The binder covered a patch of β-strands and neighboring loops on a Flavobacteriaceae protein containing the C-terminal domain of translation elongation factor EFTu/EF1A. Aliphatic side chains lay exposed on these strands, among charged and polar groups.

Target sequence: MENKPHFTALLTYLNEEESGKSTPYLNGTRAGFLFSYQNKIVFGNKNFTEQDLVYPSDIVKTEITLFTNIATLNKIYVGLDFDFFEGDVLIGKGIITKLLDSDFVAE

The starting design was a helical minibinder of 94 residues: NEKEGRRKITKEEAEEILKALEEQVKLFREALSKGDKKLVERHFKNIDILLRVLKENSDDNDKVPVRLVEFAKEQSHNQIKELYEELKKKEEKQ

Here is the predicted structure of the unmutated complex.
């Protein structure tokens, strides 16, 4: 099973007042992603490429690996935005800046 | 001089962010034409995030082609601001 990330995104984490959380977020955690113009959550992992921890309000460059067969997704493209969740809690939003998996580019 | 959250971006990273910005501007204009207030706000916020990242790194004149970044910011920002202000005026009239 490959651990190759599917894309890079900029994630913007909600601030303390929006999220109710003041403690940092750990790297490598699982999240649910709700892409714009789609109606179902796709799960995956996040890897912060430049730091180990993220604090509320941070914007962080992140590599994302989705747990689904990418052929079942609507088109993924640079500039596509999404909300991401841990459990049923909204954590922040993201914007794809680079596609890393050639299967996305072929689509 | 600010270390937290302030990083040098490479020319490649700036170009990637600009491409994402172009897409969000396209989506913003589409949402405006549909009158979809939620999508307009969503895309405006996305544009604001991307512009902030580019703007924060434009102070590093020696490492990123500042002219390219400034030109993209000026063109996109002015257009987006005008469109967003038009939307706000329409909502106030209702």

Binder residues I17, L50 and V53, on helices 1 and 2, covered the target's hydrophobic L10, I59 and I95, while salt bridges reached the target's E50, K61, D81 and K98. All structures and binding outcomes described here were computed, not measured. Each mutant was made from the template, meaning the best design up to that point.

The first mutant combined E16N, V64I and H77N. Only E16, on helix 1, had steady target contacts, lying against T97 and forming a salt bridge with K98. Predicted affinity was essentially unchanged, and the starting design remained the template. N16 still touched both residues, which suggested that the charge pair was dispensable.

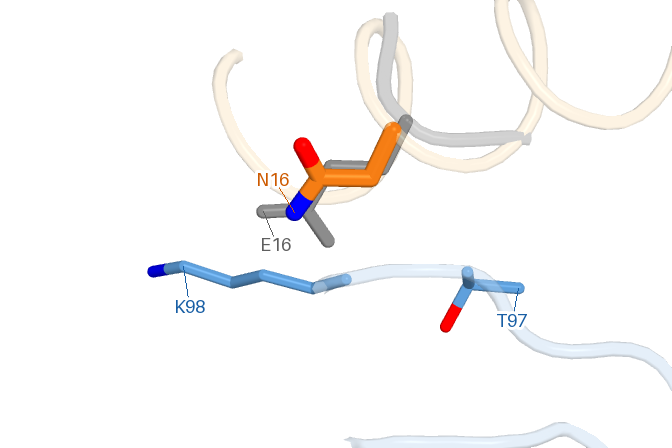
E16N beside target T97 and K98, with the old side chain gray, the new one orange and target residues blue. In every panel, a dashed line is a polar contact in that particular model; the discussion ignores those that don't recur across predictions.

The next mutant carried E2Y, K3R, R7M and N57A. R7, in the loop before helix 1, had paired with target E50, whereas the others had no lasting contacts. Predicted binding was stronger, and all four mutations entered the template. M7 settled against target L10, I59, V60 and K61, and binder K8 gained a backbone hydrogen bond to K61. Covering hydrophobic surface probably repaid the lost salt bridge, although R7M was never tested alone.

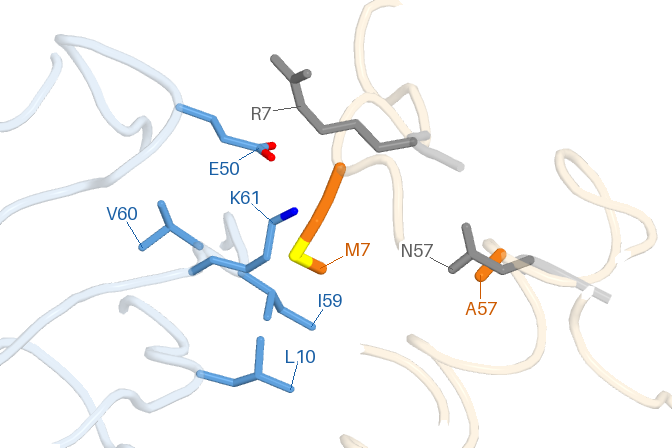
R7M and N57A, with target L10, E50, I59, V60 and K61.

E23Q and Q24P on helix 1 were joined by L39A and N46L on helix 2. On the target, E23 had touched Y77 and G79, Q24 the G79 backbone, and L39 Y37, while N46 had hydrogen-bonded to D81 and K93. The mutant scored below the template. P24 reached target I95 and L46 rested on D81, but neither could replace the lost hydrogen bonds. Proline may also have strained the helix.

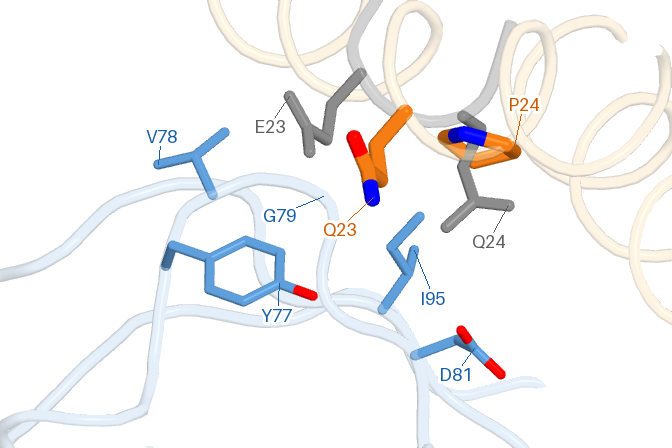
E23Q and Q24P near target Y77, G79 and I95.

E13Q, H43Y and I49T altered a salt bridge from helix 1 to target K61 and, on helix 2, a hydrogen bond to Y37 and packing against T12 and K93. Predicted affinity was far lower. The binder could not be placed reliably, so any explanation was tentative, but losing both a charge and some nonpolar bulk may have loosened the two helices together.

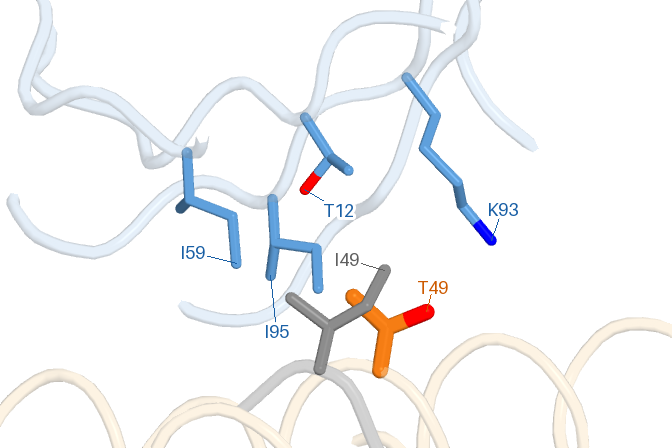
I49T laid onto the template's pose, near target T12, I59, K93 and I95.

Another mutant combined E16R, N46S and L50S. E16 had paired with target K98, N46 had bridged D81 and K93, and L50 had covered I95. The modelled interaction became much weaker, with no dependable binding position. Serine was probably too short to do either job on helix 2, and arginine would have brought a positive charge toward K98.

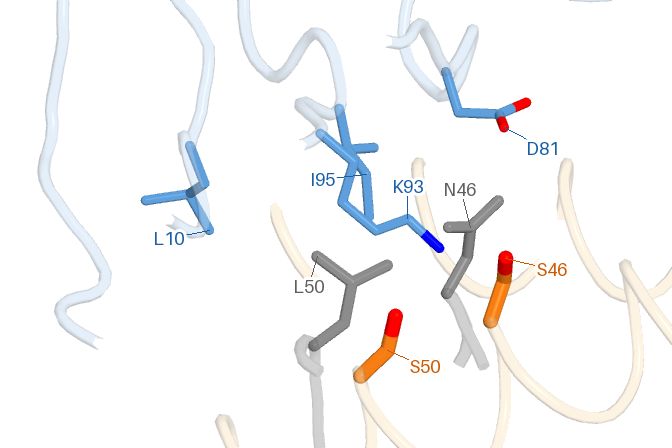
N46S and L50S overlaid on the template's pose, with target D81, K93 and I95.

K19E, Q24H and K45E came next. The lysines had only grazed target V78 and K93, respectively, while Q24 had bonded to the G79 backbone. This mutant scored far below the template. Yet H24 kept that bond, E19 lay against V78, and E45 formed a salt bridge with K93. Binder L39 and H43 lost hold of target Y37, but the contacts did not readily explain so large a drop.

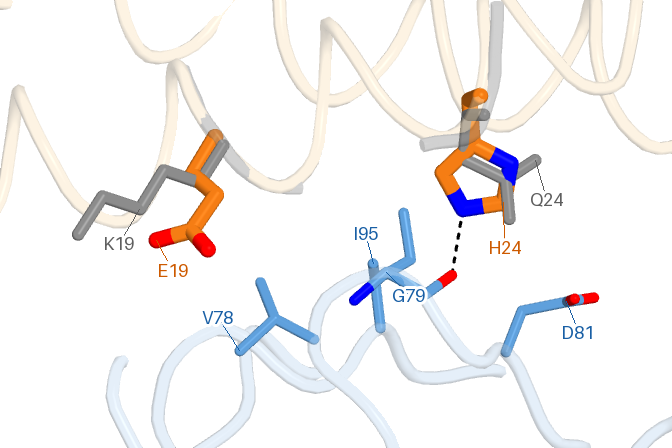
Q24H and K19E beside target V78, G79 and D81.

M7I was combined with E13T, K19R and K45M. M7 had spanned target L10 and I59 through K61, E13 had paired with K61, and the binder's two lysines had been marginal. Predicted binding was weaker. I7 reached only I59, T13 offered K61 a hydrogen bond in place of a salt bridge, and binder K8 lost its backbone bond. Branched isoleucine seemed to lack methionine's reach, though the other mutations may have contributed.

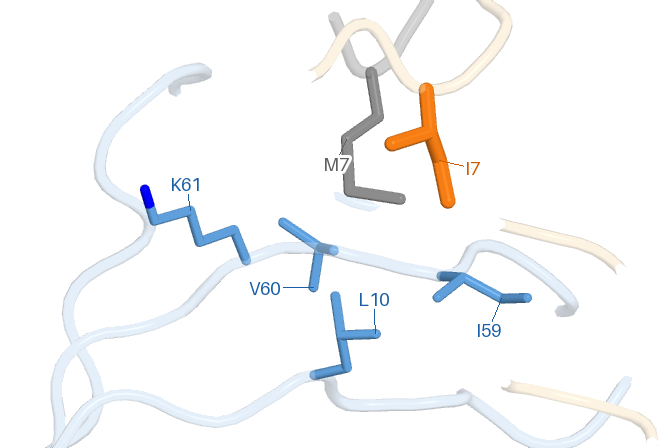
M7I against target L10, I59, V60 and K61.

E13I, E16K and E23Q replaced the helix 1 glutamates that had faced target K61, K98 and Y77, while I49M changed the residue over T12 and K93. The set was predicted to destabilize the complex. The binder adopted a different pose, with I13 on target I95 and T97, K16 paired with D81, and M49 on L10 and K61. The original charge pattern may have helped set the register of helix 1.

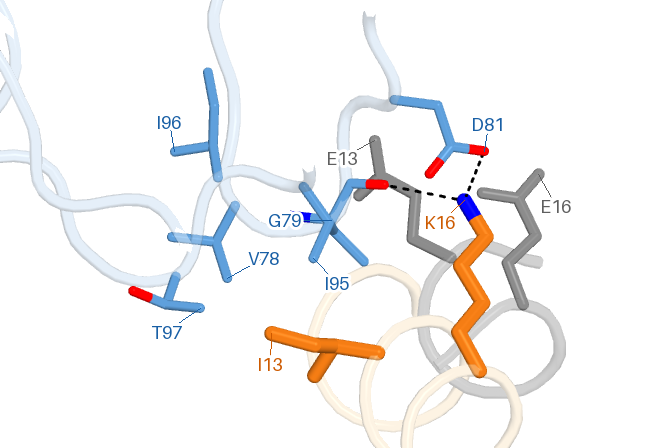
E16K and E13I near target G79, D81, I95 and T97, with the old binder laid onto the new pose.

A20L, R42V and L50M were tried together. A20, on helix 1, had sat just within reach of target V78, G79, I95 and I96. On helix 2, R42 had touched target S36 and paired with D81, and L50 had covered I95. Predicted affinity fell sharply, and no convincing complex emerged. Leucine may have crowded the space around position 20, while valine could not preserve the salt bridge.

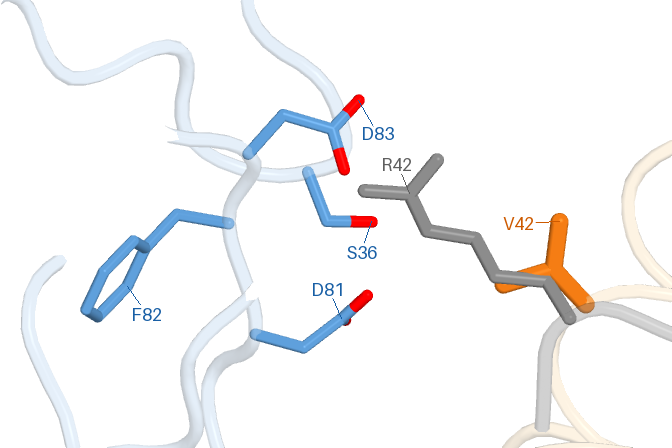
R42V placed on the template's pose, beside target S36, D81, F82 and D83.

A further mutant carried K8I, E13L, Q24E and K45V. K8 and E13 had both held target K61, Q24 had bonded to G79, and K45 had skimmed K93. It scored far below the template. The binder lay differently, with L13 against target V78, G79, I95 and T97, and E24 on I59. Like isoleucine before it, leucine at position 13 appeared to favor a more hydrophobic neighborhood.

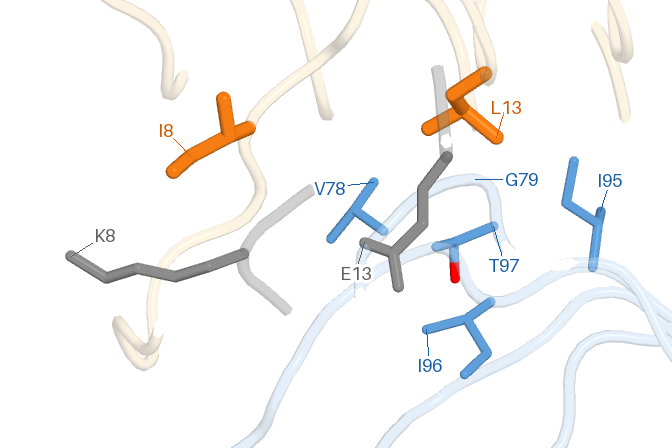
E13L and K8I with target V78, G79, I95 and T97, the old binder superimposed on the new pose.

K8R, E13N, K19E and R42F changed two partners of target K61, a faint contact with V78 and the salt bridge to D81. Predicted binding was much weaker, and the binder's position was uncertain. Neither asparagine nor phenylalanine carries a charge, so the loss of salt bridges on both helices was a plausible cause.

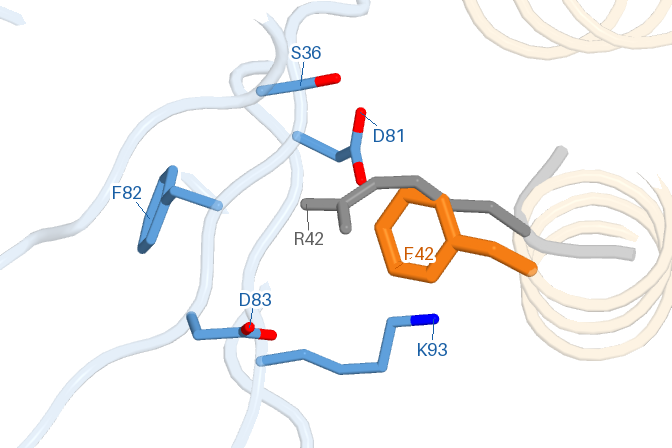
R42F laid onto the template's pose, near target S36, D81, D83 and K93.

E16A, E23D, I49L and L50N followed. The glutamates had lain against target T97 and K98 and against Y77 and G79, while I49 had met T12 and K93, and L50 had met I95. The mutations were predicted to destabilize the complex greatly, leaving no trustworthy pose. A polar amide over I95 was one likely liability, and even leucine might have fitted poorly in place of isoleucine.

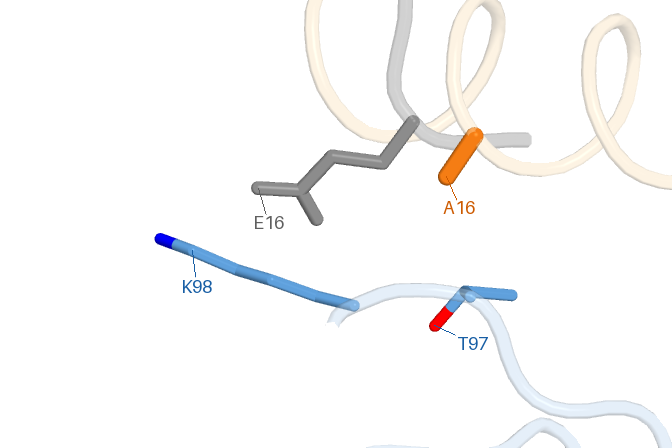
E16A overlaid on the template's pose, beside target T97 and K98.

E16D and E23T, accompanied by D48L, changed the same two glutamates, one at target T97 and K98 and the other at Y77 and G79. D48, on helix 2, had no regular target partner. Predicted affinity was higher, and this mutant became the template. T23 kept the packing and added a hydrogen bond to the backbone of target V78, while D16 kept its neighbors without the salt bridge. Threonine's short hydroxyl-bearing side chain probably suited the exposed backbone, although its contribution was not isolated.

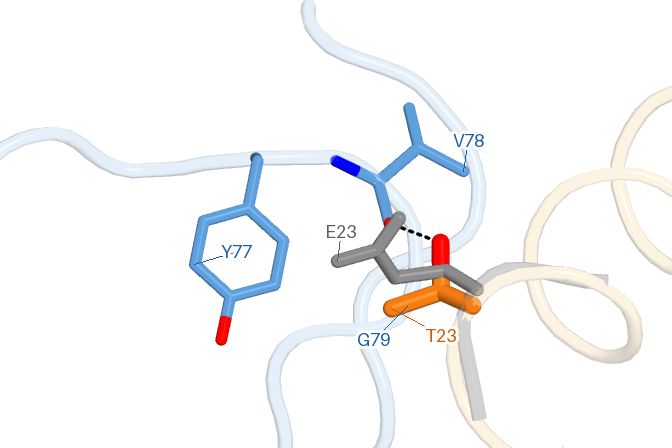
E23T beside target Y77, V78 and G79.

The new template received I9V, K45E, K63E and K90R. Loop residue I9 had brushed target K61 and K45 had brushed K93, while the others had no steady contacts. The modelled interaction stayed about as strong, and the template was retained. E45 paired with target K93 and R42 with D83, and target D81 exchanged its hydrogen bond with N46 for one with Q24. Gains and losses may have cancelled, and exposed salt bridges often add little because water competes for the charges.

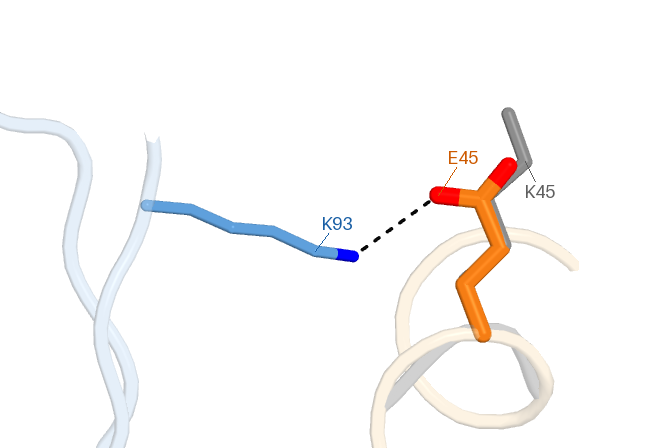
K45E beside target K93.

I9E, E13D and D16P altered the light contact and the salt bridge with target K61, along with the packing against T97 and K98. Predicted binding weakened. D13 scarcely reached K61, P16 kept only T97, and binder M7, K8 and I17 each lost contacts. Aspartate preserved the charge but was apparently too short, and proline may have distorted helix 1.

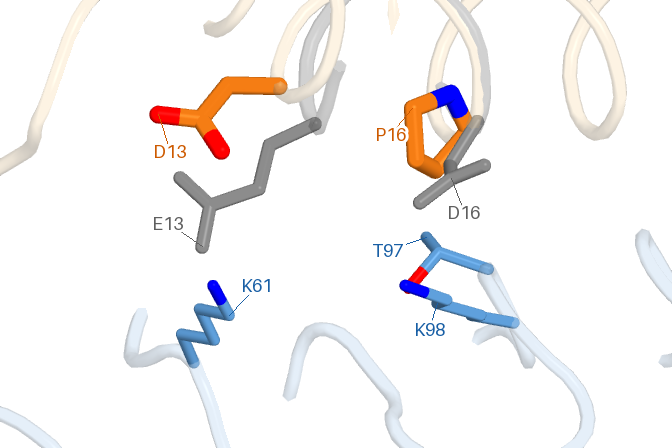
D16P and E13D with target K61, T97 and K98.

D16W, L27R, R42S and I49K were introduced together. On the target, D16 had touched T97 and K98, L27 of helix 1 had grazed Y37 and Y77, R42 had paired with D81, and I49 had covered T12 and K93. Predicted affinity was much lower. The binder shifted, and although R27 hydrogen-bonded to Y77, both S42 and N46 lacked contact with D81. That loss, together with a lysine placed near target K93, probably outweighed the new bond.

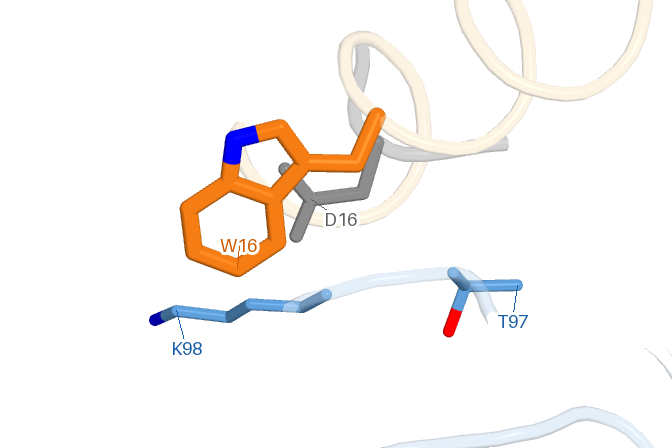
D16W beside target T97 and K98.

A20Q, T23R and I49D replaced the alanine near target G79 and I95, the threonine bonded to V78, and the isoleucine over T12 and K93. The mutant scored far below the template and had no well-defined pose. Larger side chains may have pushed helix 1 away from the target backbone, while aspartate would have been costly to bury.

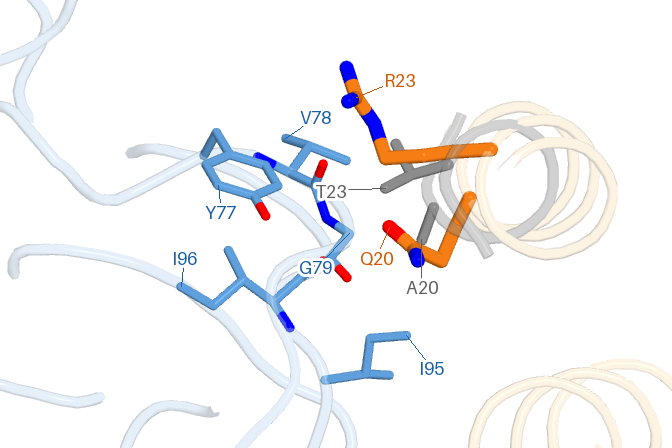
A20Q and T23R laid onto the template's pose, near target Y77, V78, G79 and I95.

The best design overall carried E2Y, K3R, R7M and N57A together with E16D, E23T and D48L. It scored above the starting design, and its interface was predicted with confidence.

Final sequence: NYREGRMKITKEEAEDILKALETQVKLFREALSKGDKKLVERHFKNILILLRVLKEASDDNDKVPVRLVEFAKEQSHNQIKELYEELKKKEEKQ

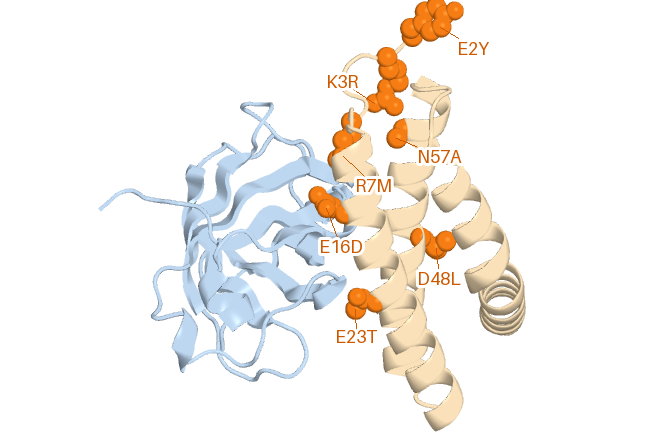
The final complex, with the target pale blue, the binder pale orange and side chains that differ from the start as orange spheres.

The predictions favored a binder that covered the target's L10, T12, I59 and I95 with nonpolar side chains: a long, flexible methionine at position 7, and aliphatic residues at 17, 49, 50 and 53. Around these, they favored a glutamate at 13 to reach target K61, an arginine at 42 for D81, and an asparagine at 46 to bond with D81 and K93. The target backbone at V78 and G79 was best matched by a small residue at binder position 20, threonine at 23 and glutamine at 24. Position 16 accepted a short polar residue without a salt bridge, and an added charge pair at 45 brought no evident benefit.

The predictions disfavored mutants with proline in helix 1, bulk at 20, a shorter or hydrophobic residue at 13, no positive charge at 42, or any of the tested replacements at 46, 49 and 50. Because the mutations always came in groups, each of these preferences remained an inference.